Scientist: How does a binder grip a sheet and its loops where aromatic and aliphatic side chains lie among charged ones? Our target is a DUF3558 domain-containing protein from Marinobacter.

Its sequence is: MTQRMPLIVSTLAGLILSGCAGQQTVSHGTDDPCQTLQAVIDDYPNGFAAFRGKARNTNLLTVYQAKEQLIEGQCEIWAWNQQDTAYACTVAAPDQEVAEQRHERTRELLQSCLGSSWESSEVERIRDAVPAGIVTRFTNPNSPAVVSIHSIIRATGARQQRSTALYIGSPARVNTLTE

The 94-residue starting minibinder is: DILKEFKKLSFNKKELFEQLVQDLKGLADPHIQQMEFQFSGVSELDFARLKEELGKEIKKENGEVDKEAVKKFAKELFDDADEVIKIVDEIFEQ

Modelled complex:
Amino acid sequence: MTQRMPLIVSTLAGLILSGCAGQQTVSHGTDDPCQTLQAVIDDYPNGFAAFRGKARNTNLLTVYQAKEQLIEGQCEIWAWNQQDTAYACTVAAPDQEVAEQRHERTRELLQSCLGSSWESSEVERIRDAVPAGIVTRFTNPNSPAVVSIHSIIRATGARQQRSTALYIGSPARVNTLTE
Amino acid sequence: DILKEFKKLSFNKKELFEQLVQDLKGLADPHIQQMEFQFSGVSELDFARLKEELGKEIKKENGEVDKEAVKKFAKELFDDADEVIKIVDEIFEQ
């Protein structure tokens, strides 16, 4: 009976309302994640100023906590200068299956929210002639931002680390994956 | 030949150079560096190799990074190095 909810059994998190775990990330922030996504995108020409939280300076840029989390993990706003900013999120995955599920879920959310005015393309990431993940990009000629979701495999010796990253910002900062 | 390696890159050359200089100065922020690797076309292995090769060109005998050597190398790498040189000045002011 309870499993008829359209929420699809939020994975094993089983945290949809289960006790104290349900207090995590209560930020349904907005009642409409698509509206939040669009508001973030629309604020790119203003350097995401409406979404800048606590700042931390580094030698090369200022990093702000983002006021809105579009995916699990850590979302930040990076400002190299007033005209050069990005909204970026990353979340590590424990294995390939989780990484693929997160990438696909996020890609579906983006596709649904952005609609048909945004064109999508997908390319394989290549590092040292070896597949290293996938990037899906969404572009719209009426927007200066690119929105992209990255499934990332990083090998260090015998280990592989996997993550999912969301990027909103200048096309110039998203790498070409044929390298 | 480090100049040849940089010229092969099709994007983010100026930022990659700035990050290499910052790292060679011991000022790298590990979180920022990891995030840049996620989006750039340069792997961690390639970054380490470029860092070693650049260090040979811009370090003094005492191991310190030579600001003037960095600026000279930037002018050789980039047709318009003004922005990069400004950032180099900021890195050295830290």

Colleague: All structures and outcomes here are computed, not measured, with each effect coming from a comparison of predicted interfaces. Every trial modifies the incumbent, the best design so far, and is judged against it.

Scientist: Binder E36, in helix 3, rests against target W78. Would you estimate that E36F improves, impairs or maintains binding?

Colleague: It likely improves it greatly, and becomes the incumbent. F36 only grazes W78, so direct contacts don't explain the gain. Removing a charge beside an aromatic surface may help.

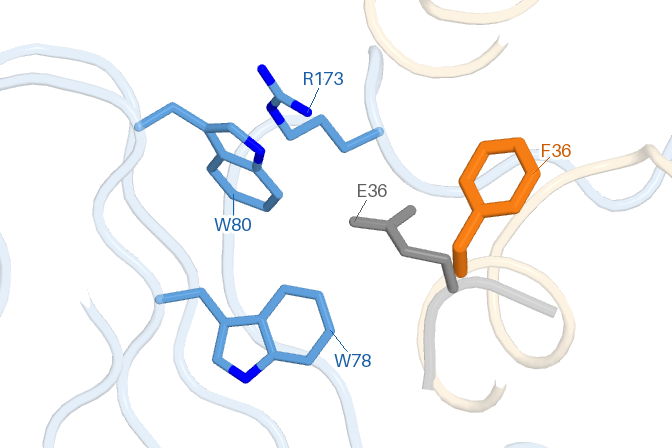
E36F near target W78, W80 and R173, with the old side chain gray, the new one orange and target residues blue. These views use one predicted model apiece and draw its polar contacts as dashes; some don't hold up in repeat predictions, and the text doesn't count them.

Scientist: Binder E44, in helix 4, forms a salt bridge with target R154. If we introduce E44D, should we expect improvement?

Colleague: No, expect a steep decline. The bridge disappears, the binder shifts, and its S43 and L45 lose target D128. Aspartate keeps the charge but probably lacks the reach.

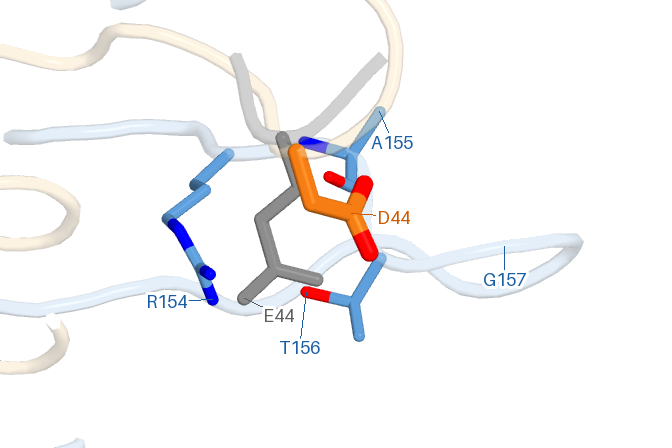
E44D near target R154, A155 and T156, with the old binder laid onto the new pose.

Scientist: Binder Q34, in helix 3, only brushes that arginine. Does Q34D improve binding?

Colleague: No, predicted binding is worse. D34 gains a salt bridge to target R154, but binder Q38 loses its hydrogen bond to target T90, apparently a poor exchange.

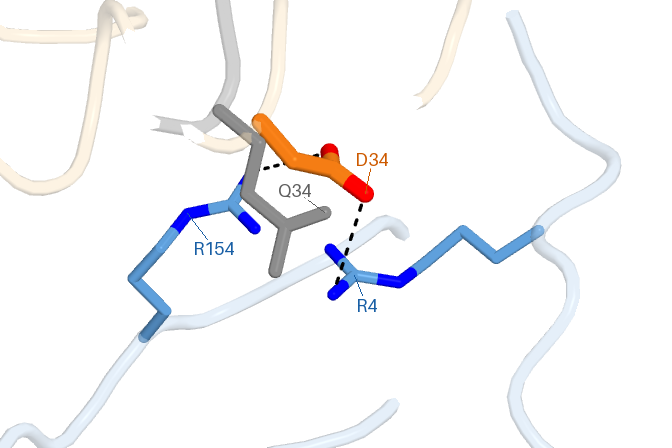
Q34D with target R4 and R154.

Scientist: Binder I32, also in helix 3, nestles against target T58 and L61. What is your estimate for I32W?

Colleague: It likely impairs binding severely. The variant cannot be placed reliably, suggesting that tryptophan is too bulky for this space.

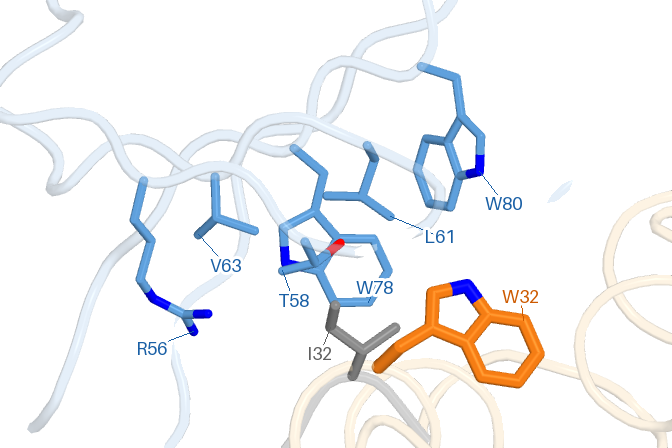
I32W among target T58, L61, V63 and W78.

Scientist: Binder Q38 hydrogen-bonds to target T90, has a backbone hydrogen bond with R125 and touches I152. Should we expect Q38P to help?

Colleague: No, expect a large decline. The R125 and I152 contacts survive, but the T90 bond goes and binder F39 loses target A165. Proline lacks the side-chain amide and may distort helix 3.

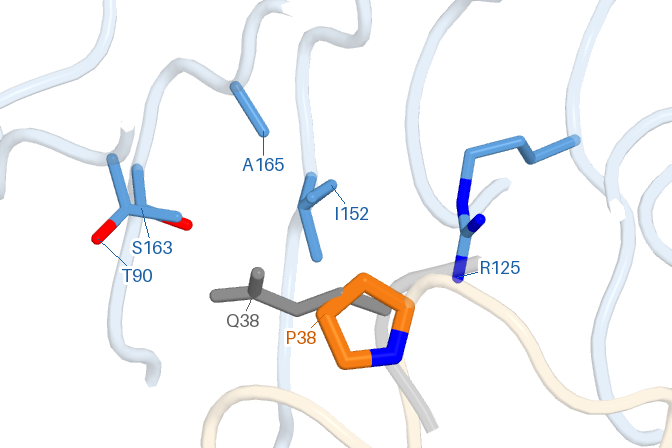
Q38P with target T90, R125, I152 and A165.

Scientist: Binder E18, in helix 2, scarcely reaches target L60. Does E18L improve binding?

Colleague: Yes, in the prediction, and it carries forward. L18 also just skims L60, while binder Q38 gains contact with target A165. Leucine may suit a nonpolar neighbor better, though the local contacts explain little.

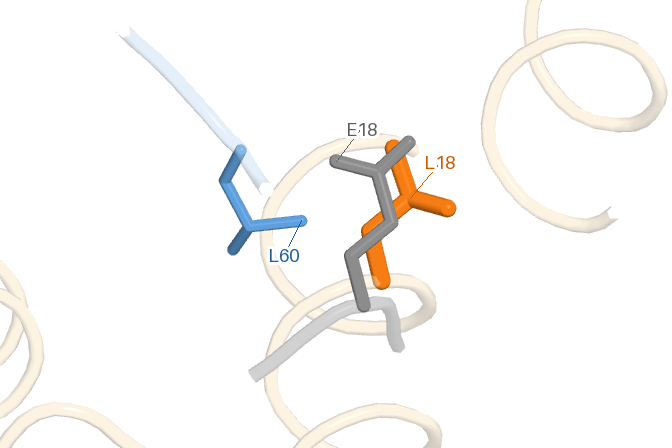
E18L beside target L60.

Scientist: Binder F39, in helix 3, sits among target A88, H150, A165 and Y167, and hydrogen-bonds backbone to backbone with N175. How would you rate F39R?

Colleague: It likely impairs binding greatly, and no dependable bound arrangement emerges. Burying a charge in this largely nonpolar pocket is probably costly.

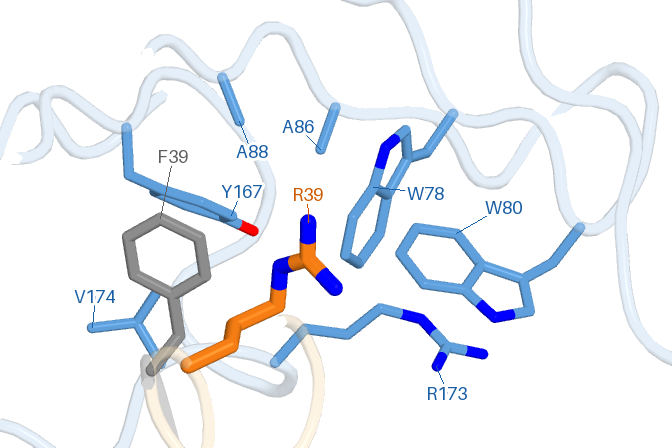
F39R laid onto the earlier design's pose, near target W78, A88 and Y167.

Scientist: Binder loop residue S43 touches target R127 and hydrogen-bonds to D128. If we introduce S43N, should the binder improve?

Colleague: No, expect a decline. N43 still touches R127, but both it and binder L45 lose D128. Serine's compact hydroxyl seems to fit the spacing better.

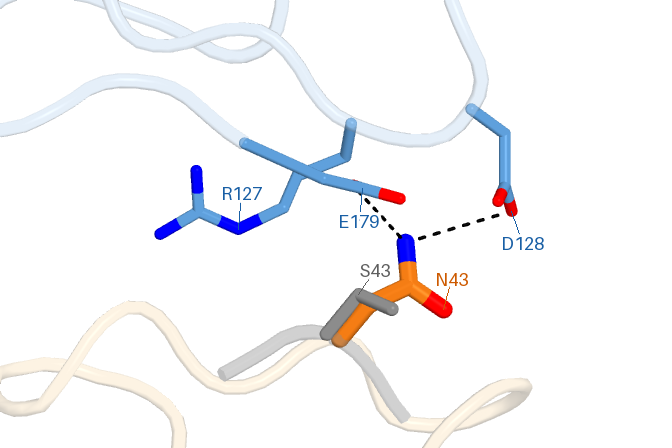
S43N with target R127, D128 and E179.

Scientist: Binder M35, in helix 3, lies against target W78, while binder E90, in helix 6, has no lasting target contact. Does M35Q/E90H improve binding?

Colleague: Yes, predicted binding improves, and both substitutions enter the incumbent. Q35 stays against W78, and H90 meets target N59 and hydrogen-bonds to it. That bond may contribute, but neither substitution can be credited separately.

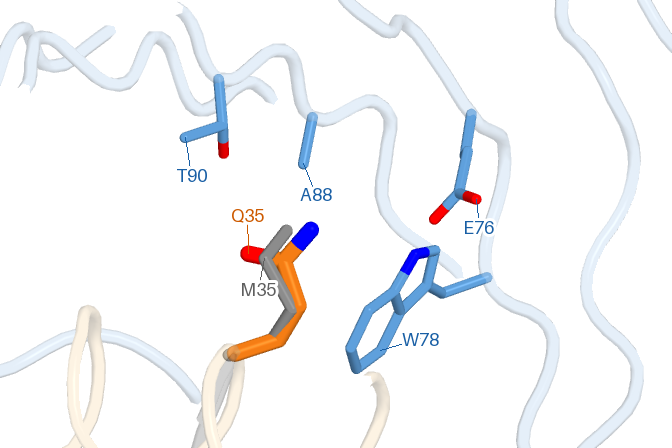
M35Q with target E76, W78, A88 and T90.

Scientist: Binder Q22, in helix 2, leans on target L60. Would Q22F improve, impair or maintain binding?

Colleague: It likely impairs it sharply. F22 contacts target N59 and L60, while binder H90 loses N59 entirely. The new ring may crowd out the histidine.

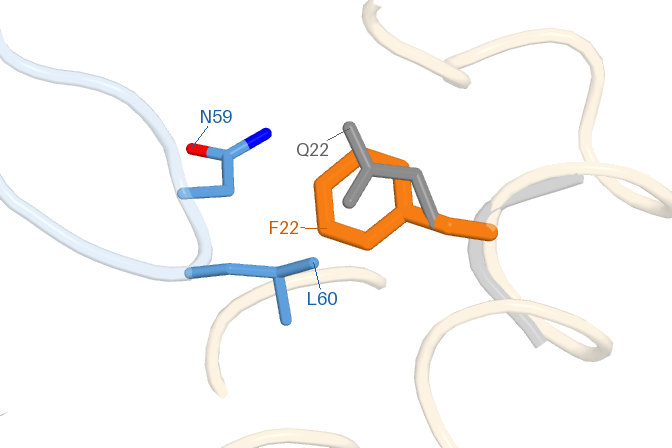
Q22F beside target N59 and L60.

Scientist: Binder F39 occupies its pocket, now also touching target V174, and binder H90 bonds to target N59. Should we expect a gain from F39K/H90L?

Colleague: No, expect a major decline, with no trustworthy placement. A charge in the pocket is a plausible cause, as with F39R, but losing the histidine could also matter.

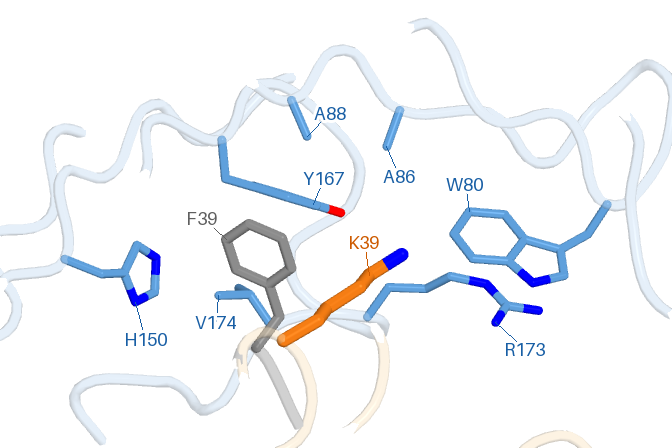
F39K laid onto the earlier design's pose, near target A88, H150, Y167 and V174.

Scientist: Binder Q19, in helix 2, also rests on target L60. Does Q19V improve binding?

Colleague: No, modelled binding is much worse. V19 hardly reaches L60, and binder H90 loses its hydrogen bond to target N59. Valine seems too short, and new contacts, including binder I91 against L60, don't compensate.

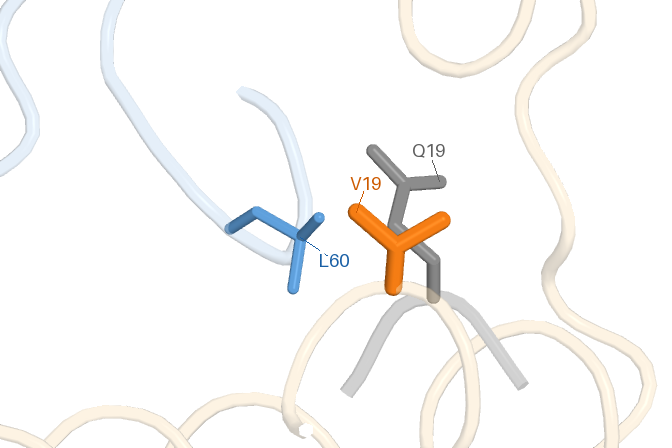
Q19V beside target L60.

Scientist: Binder Q35 lies against target W78. What do you estimate for Q35V?

Colleague: It likely impairs binding. V35 retains W78 and binder S40 gains a backbone hydrogen bond with target R127, so contacts don't account for the decline. Beta-branched valine may suit the helix less well.

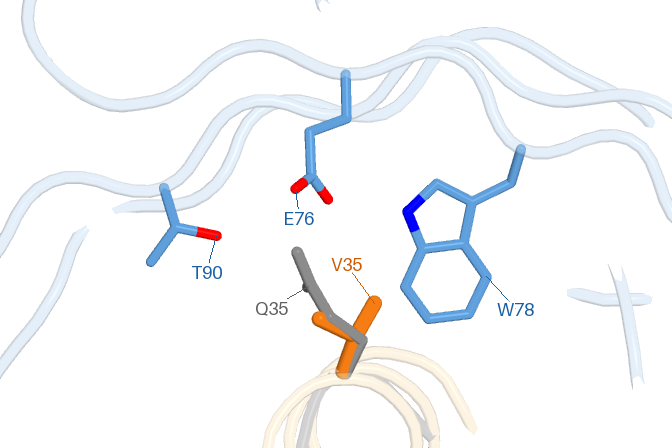
Q35V with target E76, W78 and T90.

Scientist: Returning to binder F39 in its pocket, should we expect improvement from F39H?

Colleague: No, expect a large drop. H39 touches target W78 and Y167 but loses A88, H150, A165, V174 and the N175 backbone bond. A smaller, more polar ring apparently cannot replace phenylalanine.

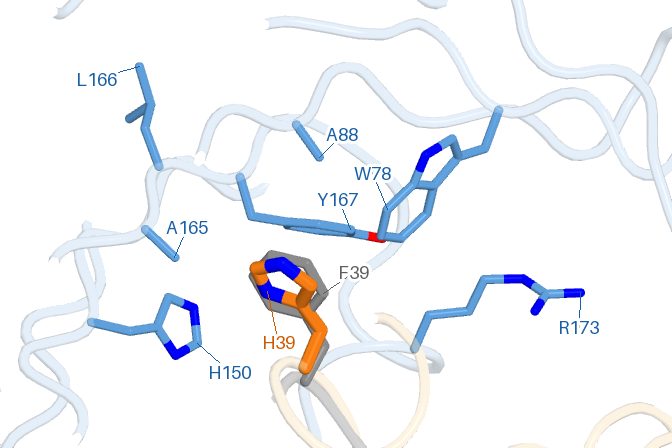
F39H among target W78, A88, H150, A165 and Y167.

Scientist: In binder helix 3, H31 touches and hydrogen-bonds to target E76, while S40 grazes target N175. Does H31K/S40G improve binding?

Colleague: No, computed binding is worse, although K31 forms a salt bridge with E76 and G40 still grazes N175. Lysine may fit less snugly, or glycine may loosen the helix. This pairing cannot distinguish them.

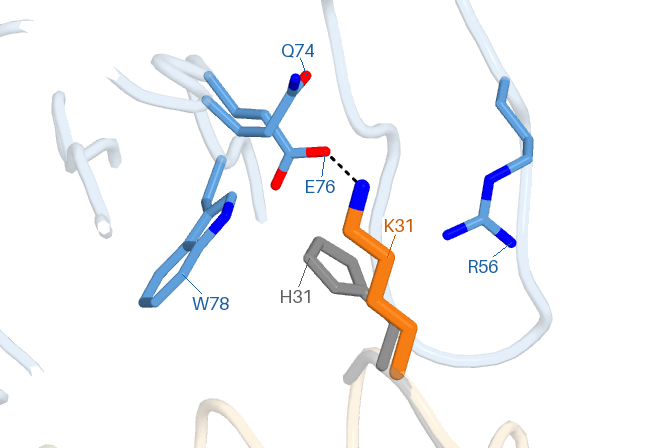
H31K with target R56, Q74, E76 and W78.

Scientist: Binder Q34 brushes target R154, and binder Q35 contacts target W78. What is your estimate for Q34E/Q35M?

Colleague: It likely impairs binding. E34 forms a salt bridge with R154, and M35 touches both W78 and target T90, but binder Q38 loses its T90 hydrogen bond. That echoes Q34D and may explain the decline, though either substitution could contribute.

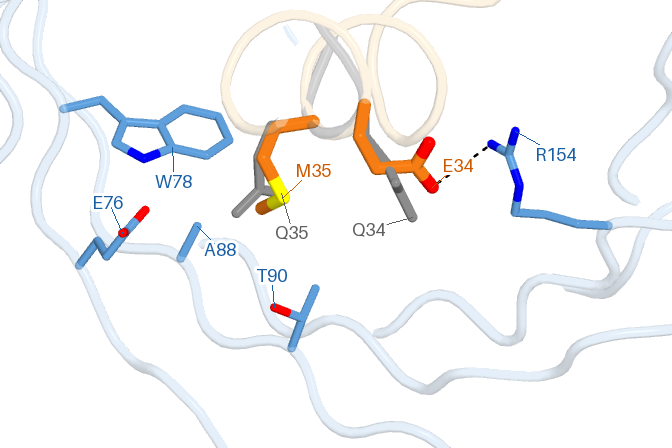
Q34E/Q35M with target W78, T90 and R154.

Scientist: Which design ranks best overall?

Colleague: The one carrying E18L/M35Q/E36F/E90H, whose interface is confidently predicted and ranks far above the starting design's.

Its sequence is: DILKEFKKLSFNKKELFLQLVQDLKGLADPHIQQQFFQFSGVSELDFARLKEELGKEIKKENGEVDKEAVKKFAKELFDDADEVIKIVDHIFEQ

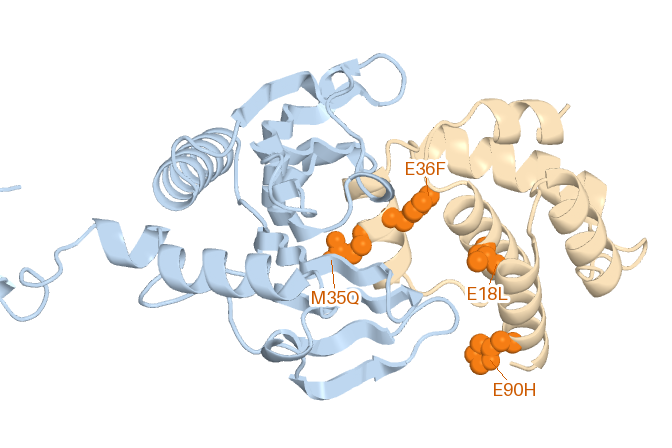
The final complex, with the target pale blue, the binder pale orange and side chains that differ from the start as orange spheres.

Scientist: So what does this target want from a binder?

Colleague: The predictions favor a closely fitted helix 3, with phenylalanine at binder position 39 in the pocket around target Y167, isoleucine at 32 against target T58, L61 and W78, and glutamine at 38 bonding to target T90. They also prefer phenylalanine to glutamate at 36, and glutamine to valine at 35.

Around that helix, they favor polar groups with suitable reach: binder E44 to target R154, S43 to D128, H31 to E76 and H90 to N59. Near target L60, they prefer binder glutamines at 19 and 22, and leucine at 18.

They disfavor charged or polar replacements at 39, extra bulk at 32 or 22, proline at 38 and shorter side chains at 19 or 44. Both variants with an acid at 34 rank lower despite a new salt bridge, so weigh any added contact against those it displaces.